Student: The target is a TraR/DksA family transcriptional regulator from Actinomycetota, possibly just one domain of it: MDQATLDELRSQLEGERAQHIELLDEYGADPYSDEVKNLDIGNDGFADSAQATEERSELLGQIDAARHRVQQIDTALAQMDEGSYGICEDCGDQIQAARLEVRPLSVKCVDCAAKAG

The starting minibinder has 72 residues: GEEEEEEEEDDKNLVKLIQIVKAFPGELSEAELDALVREYPLEPGNRELLIAFLLRWRRRMRRRRRRRSSSQ

Here is the predicted structure of the unmutated complex.
Amino acid sequence: MDQATLDELRSQLEGERAQHIELLDEYGADPYSDEVKNLDIGNDGFADSAQATEERSELLGQIDAARHRVQQIDTALAQMDEGSYGICEDCGDQIQAARLEVRPLSVKCVDCAAKAG
Amino acid sequence: GEEEEEEEEDDKNLVKLIQIVKAFPGELSEAELDALVREYPLEPGNRELLIAFLLRWRRRMRRRRRRRSSSQ
């Protein structure tokens, strides 16, 4: 993969990371721990506790997804710094640049992903 | 398993389309893009990824053309 393409992907991932960090900060959630400061929304003890429980569960899911994405991006950025970004975890070949253009967090080349089922 | 196999074939189509776009010597017309997607069909999720890539690719190519024009 040429350096210009790698630089574009790095910039793209850094922007996505910032968006997820902003989301986590909005809810007082730490990107690297399970601590959440202001997650009492909808847990007021009213008779409609089933709806409040569902809303809380959806928010926790969004927070967990954002944390996972930040961790994946951090791993990819570190690999870019080390020169190991885009190496298939199954066969050790380079992942196709075109695949990384649309799935920059891919850890398997398209062929190994197909074999995994 | 059959759903997973179709999804993985769809990823191969997406990769092929990206390779063709990056190799194309100019801007693809809407008709050219429609013909390519007809030859390499995509599920809606991967179609969204192609569209997002095309927007980023156009901006990347426009930046490169502007740099050449102003780097006298």

Where do they meet?

Tutor: The target offers a helical stretch carrying Ala98, Arg99, Glu101 and Val102, with Arg103 in the adjoining loop. Glu8 and Gln12 lie on one helix nearby, Val110 and Ala114 on another. The binder approaches with helices 1 and 3. All structures and effects here are predictions, with no measurements behind them.

Student: Each round mutates the best binder so far, the reference. What about isoleucine 18 to methionine, phenylalanine 53 to threonine, arginine 56 to tyrosine and arginine 60 to serine?

Tutor: Computed binding goes down sharply, and no reliable pose emerges. In the reference, binder Ile18 and Phe53 cover the target's Glu101 and Val102, while Arg56 hydrogen-bonds to that glutamate's backbone and Arg60 pairs with its charge. Changing them together probably removes both nonpolar cover and polar anchoring.

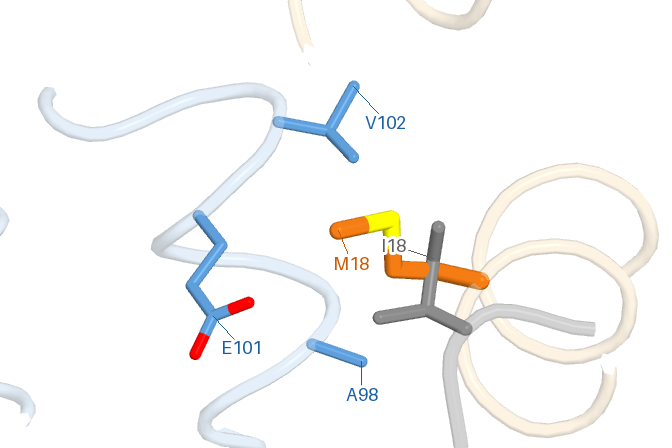
Isoleucine 18 to methionine beside target Ala98, Glu101 and Val102, with the old side chain gray, the new one orange and target residues blue. Throughout, dashed lines are the polar contacts of just the one model drawn; a bond that most other predictions lack is treated as absent in the text.

Student: And glutamate 8 to aspartate, asparagine 46 to lysine, leucine 49 to valine and arginine 60 to asparagine?

Tutor: The predicted effect is strongly negative, leaving the placement uncertain. Binder Asn46 normally hydrogen-bonds to the target's Arg103, which might repel a lysine, and asparagine cannot replace Arg60's salt bridge. Neither suspicion is tested separately.

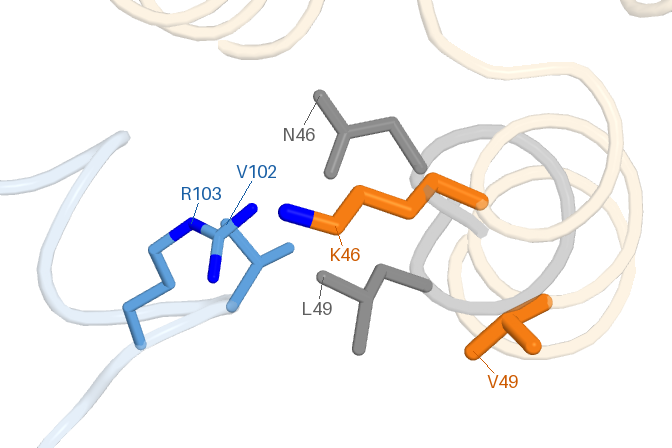
Asparagine 46 to lysine and leucine 49 to valine, overlaid on the reference pose near target Val102 and Arg103.

Student: What of lysine 12 to glutamate, leucine 14 to phenylalanine, valine 15 to isoleucine and phenylalanine 53 to methionine?

Tutor: That is expected to be a much weaker binder, without a dependable pose. The original Lys12 rests against the target's Val110, Val15 against its Arg99, and Leu14 and Phe53 against its Val102. Most of the swaps stay hydrophobic, so shape may matter as well.

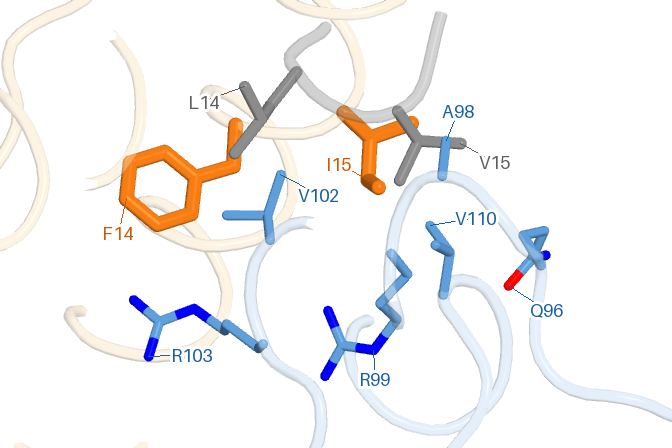
Valine 15 to isoleucine and leucine 14 to phenylalanine near target Arg99, Val102 and Val110.

Student: Glutamate 8 to glutamine, leucine 49 to alanine, arginine 56 to tyrosine and arginine 63 to aspartate?

Tutor: This set is predicted to diminish binding greatly, and its docking is unresolved. Binder Arg63 forms a salt bridge with the target's Glu8, so aspartate could turn attraction into repulsion. Tyrosine may also miss Arg56's hydrogen bonds to target Gln12 and Glu101.

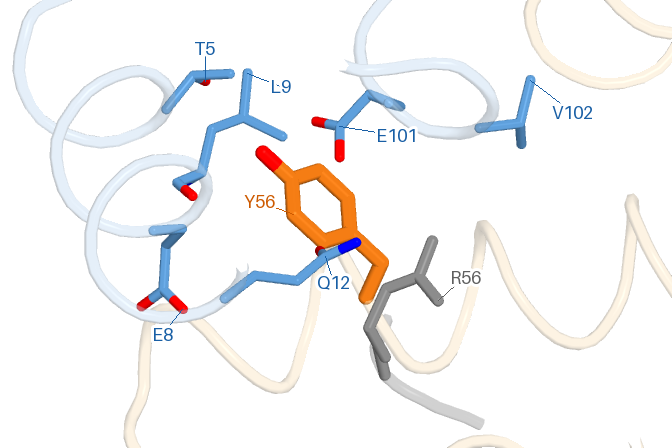
Arginine 56 to tyrosine, overlaid on the reference pose near target Gln12 and Glu101.

Student: How about glutamate 8 to tyrosine, glutamine 19 to valine, lysine 22 to tyrosine and leucine 49 to isoleucine?

Tutor: Computed binding goes far down, with no trustworthy complex to inspect. Binder Gln19 lies against the target's Ala98, and Lys22 pairs with its Glu101. Losing that positive charge is one plausible cause.

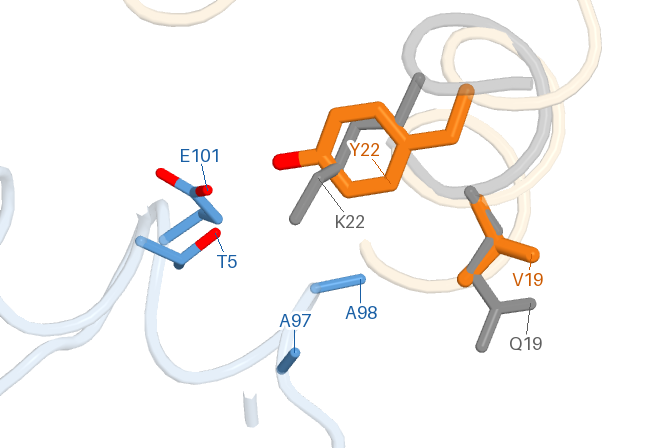
Lysine 22 to tyrosine and glutamine 19 to valine, overlaid on the reference pose near target Ala98 and Glu101.

Student: Suppose we take glutamate 4 to aspartate, isoleucine 18 to methionine, glutamine 19 to asparagine and leucine 49 to valine.

Tutor: The predicted effect is heavily negative, and the pose becomes doubtful. Binder Glu4 has no lasting contact, and Leu49 only grazes the target. Suspicion falls more on Ile18 and Gln19, which both meet target Ala98, though the contacts cannot settle it.

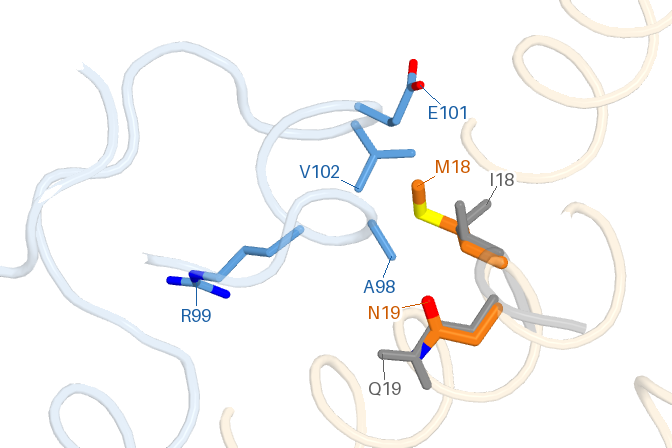
Isoleucine 18 to methionine and glutamine 19 to asparagine, overlaid on the reference pose near target Ala98 and Val102.

Student: Lysine 22 to arginine, arginine 56 to tryptophan, arginine 60 to aspartate and arginine 63 to lysine?

Tutor: A far weaker binder is expected, with no convincing placement. Binder Arg60 sits by the target's Glu8 and Glu101, an unwelcoming spot for aspartate. Tryptophan probably cannot reproduce Arg56's hydrogen bonds either.

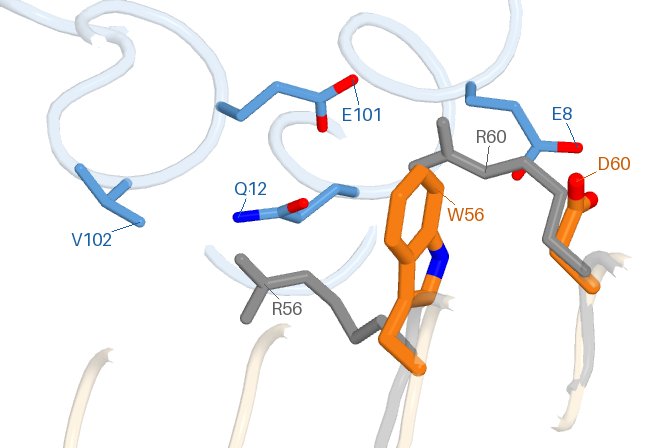
Arginine 56 to tryptophan and arginine 60 to aspartate, overlaid on the reference pose near target Glu8, Gln12 and Glu101.

Student: Then glutamate 4 to serine, aspartate 11 to tryptophan, phenylalanine 53 to lysine and arginine 63 to threonine?

Tutor: These are predicted to diminish binding severely, and no firm pose results. Binder Asp11 pairs with the target's Arg99 and Arg103, and Arg63 with its Glu8. The replacements lack those charges, while lysine brings one to Phe53's place against target Val102.

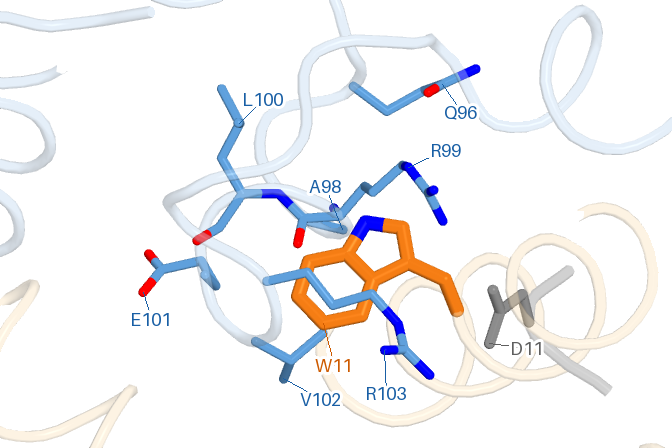
Aspartate 11 to tryptophan, overlaid on the reference pose near target Arg99 and Arg103.

Student: What happens with glutamate 4 to arginine, glutamate 8 to isoleucine, lysine 22 to arginine and glutamate 30 to glutamine?

Tutor: Computed binding goes up, and this becomes the reference. Binder Arg4 gains contact with the target's Gly117. Ile8 lies against target Ala114 as the glutamate did, perhaps a better match for a methyl group. Arg22 keeps the salt bridge to target Glu101, and Gln30, on helix 2, makes no stable contact. Meanwhile binder Asp11 loses target Arg99, and Lys12 loses target Val110. The credit belongs to the set.

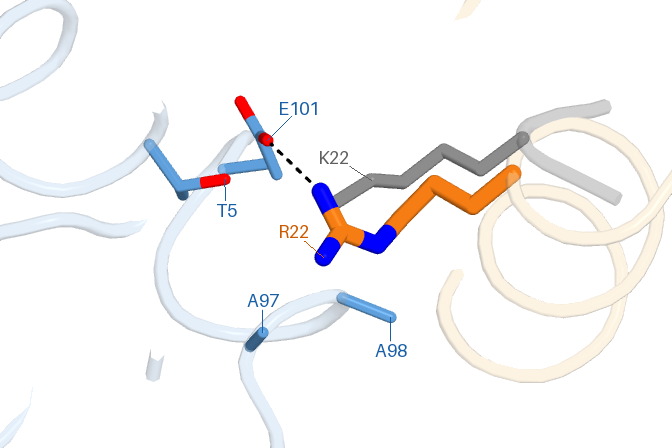
Lysine 22 to arginine near target Ala98 and Glu101.

Student: From there, arginine 4 to threonine, isoleucine 18 to tryptophan, arginine 56 to histidine and arginine 60 to tyrosine?

Tutor: The effect is predicted to be strongly negative, with the pose in doubt. Binder Arg56 and Arg60 both engage the target's Glu101, and their replacements are largely uncharged. Tryptophan may also crowd Ile18's spot by target Ala98.

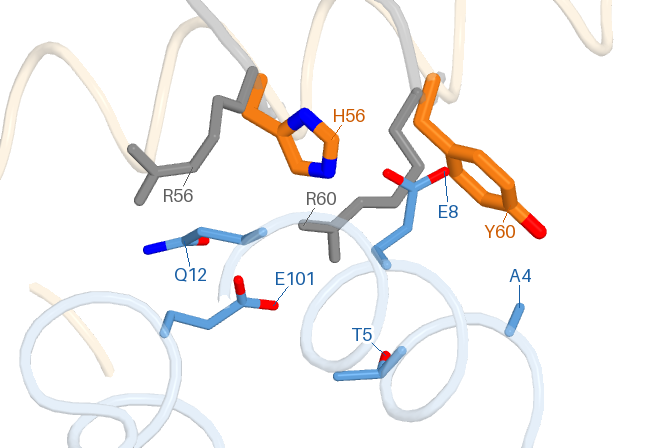
Arginine 56 to histidine and arginine 60 to tyrosine, overlaid on the reference pose near target Glu8, Gln12 and Glu101.

Student: Isoleucine 8 to tyrosine, isoleucine 18 to tryptophan, arginine 22 to tyrosine and asparagine 46 to glutamine?

Tutor: Computed binding goes down steeply, and the binder cannot be placed reliably. Large rings replace side chains that meet the target's Ala114, Ala98 and Glu101, and Arg22's charge disappears. Crowding is a reasonable guess.

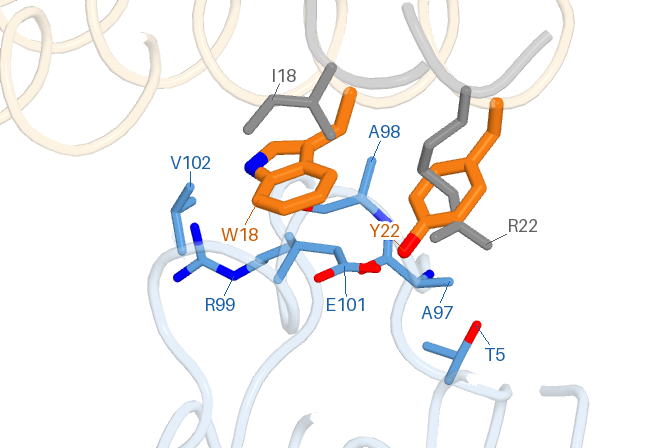
Arginine 22 to tyrosine and isoleucine 18 to tryptophan, overlaid on the reference pose near target Ala98, Glu101 and Val102.

Student: And isoleucine 18 to valine alone?

Tutor: It is predicted to boost binding, and it is carried forward. Binder Val18 still meets the target's Ala98 and Glu101 but no longer reaches its Val102. The contacts alone don't explain the gain. Space may be tight here, which would fit the poor predictions for the sets containing methionine or tryptophan at this position.

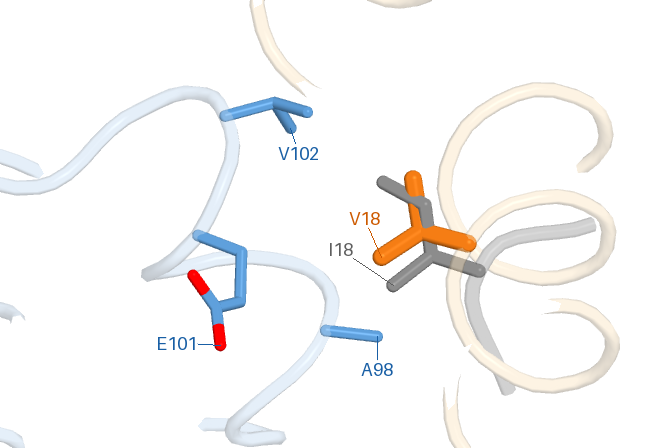
Isoleucine 18 to valine near target Ala98, Glu101 and Val102.

Student: What about aspartate 11 to asparagine, phenylalanine 53 to isoleucine, arginine 56 to leucine and arginine 63 to glutamine?

Tutor: This is expected to be a much weaker binder, lacking a credible pose. Neutral amides cannot keep the salt bridges from binder Asp11 to target Arg103 or from binder Arg63 to target Glu8. Leucine's side chain has no hydrogen-bond donors to stand in for Arg56's.

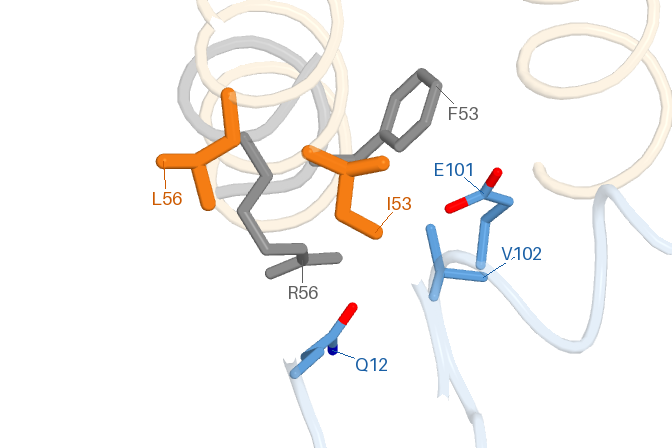
Arginine 56 to leucine and phenylalanine 53 to isoleucine, overlaid on the reference pose near target Gln12, Glu101 and Val102.

Student: Glutamate 43 to methionine?

Tutor: Computed binding is essentially unchanged, so the reference stays. This binder loop position makes no sustained contact with either side chain, which probably explains the indifference.

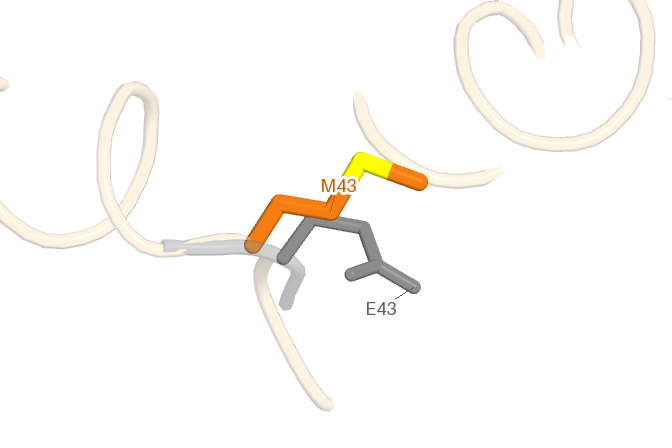
Glutamate 43 to methionine, with no target residue near enough to draw.

Student: Arginine 4 to serine, isoleucine 8 to valine, valine 18 to tyrosine and asparagine 46 to leucine?

Tutor: The predicted effect is large and negative, with no secure pose. Tyrosine may overfill the space that binder Val18 occupies by target Ala98 and Glu101, and leucine cannot make Asn46's hydrogen bond to target Arg103.

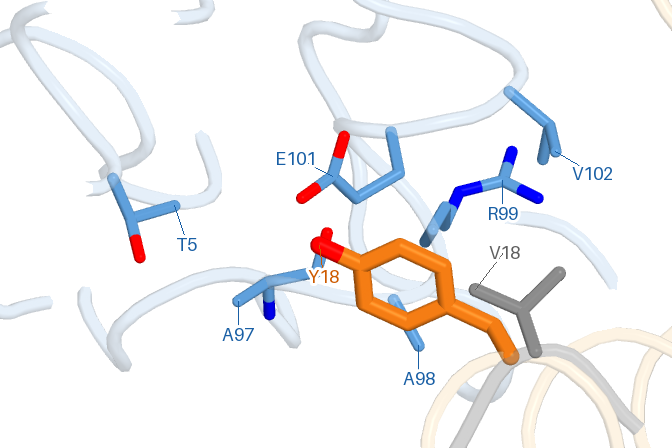
Valine 18 to tyrosine, overlaid on the reference pose near target Ala98, Glu101 and Val102.

Student: How do lysine 12 to arginine, valine 18 to threonine, glutamine 19 to glutamate and glycine 45 to alanine fare?

Tutor: The predicted effect is about neutral, and they are not kept. Binder Lys12, back against target Val110 in this reference, gives way to an arginine that pairs with target Asp111. Thr18 meets the target's Ala98 and Val102 rather than Ala98 and Glu101. Glu19 stays against that alanine, and Ala45 has no regular partner. Threonine's valine-like shape may be why it is tolerated, though gains and losses could be cancelling.

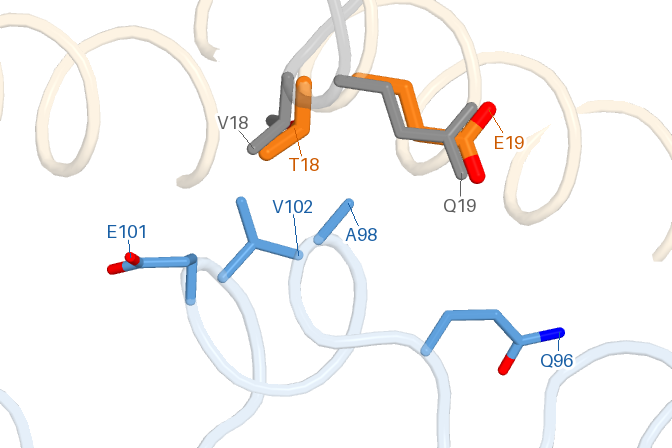
Valine 18 to threonine and glutamine 19 to glutamate near target Ala98, Glu101 and Val102.

Student: And leucine 49 to lysine?

Tutor: By itself it is predicted to diminish binding drastically, leaving no reliable pose. Binder Leu49 now rests against the target's Arg103. Lysine likely spoils that fit and brings like charges together. The sets with valine, alanine or isoleucine here also fared poorly, so leucine's shape may count, although other mutations cloud those cases.

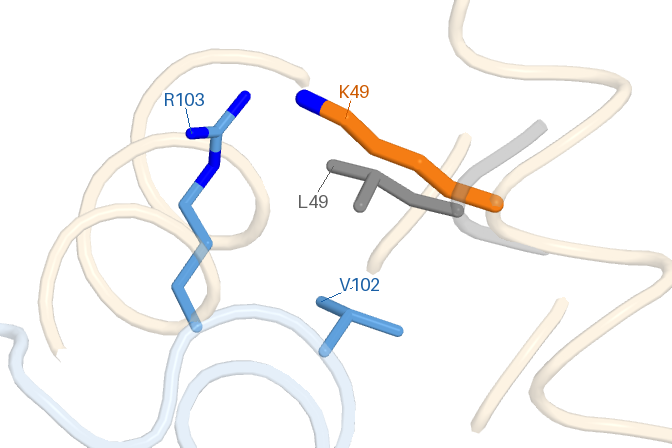
Leucine 49 to lysine, overlaid on the reference pose near target Val102 and Arg103.

Student: What about aspartate 10 to serine, glutamine 19 to alanine, isoleucine 51 to methionine and leucine 55 to proline?

Tutor: The variant is expected to be a stronger binder and becomes the reference. Binder Ala19 only brushes the target's Ala98, where glutamine sat against it, and Val15 gains contact with target Gln96. The other mutated positions have no persistent contacts before or after. Helix 1 may settle differently, but the contacts explain little, particularly since proline usually disrupts a helix and Pro55 lies within helix 3.

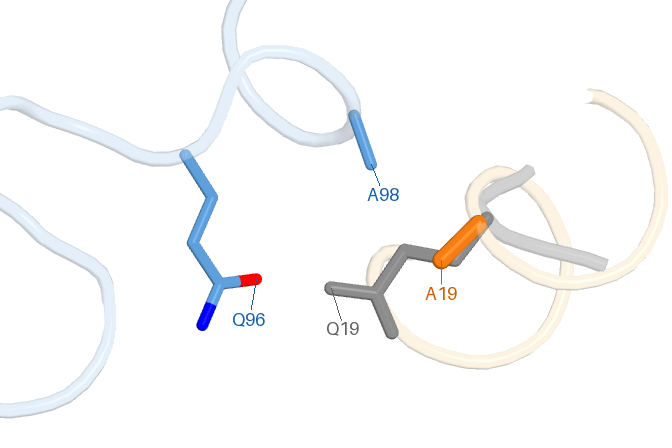
Glutamine 19 to alanine near target Gln96 and Ala98.

Student: Which design comes out best overall?

Tutor: That one, which also carries Arg4, Ile8, Val18, Arg22 and Gln30 from earlier rounds. It is expected to be a far stronger binder than the start, with a confidently modelled interface.

Its sequence is: GEEREEEIESDKNLVKLVAIVRAFPGELSQAELDALVREYPLEPGNRELLMAFLPRWRRRMRRRRRRRSSSQ

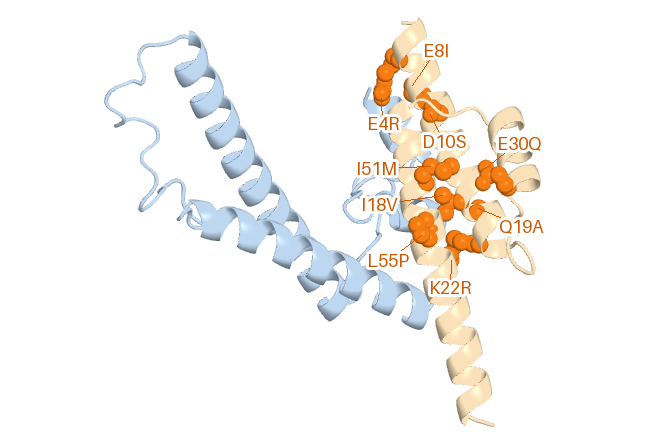
The final complex, with the target pale blue, the binder pale orange and side chains that differ from the start as orange spheres.

Student: So what does this target want from a binder?

Tutor: The predictions favor a nonpolar centre with matched charges around it. In the centre, binder Leu14 and Phe53 cover target Val102, Val15 meets target Gln96, Arg99 and Val110, and a compact Val18 sits by target Ala98 and Glu101. To one side, binder Ile8 rests on target Ala114.

The target's Glu101 and Glu8 are met by positive side chains: binder Arg22 and Arg60 for the former, Arg63 for the latter. Binder Arg56 supplies hydrogen bonds to target Gln12 and the Glu101 backbone. Target Arg103 takes an acid at binder position 11, a hydrogen-bonding asparagine at 46 and leucine at 49.

The predictions argue against lysine at binder position 49 most directly. They also discourage bulky side chains at 18, replacing Phe53, and removing or reversing the paired charges, though that evidence comes from combined mutations.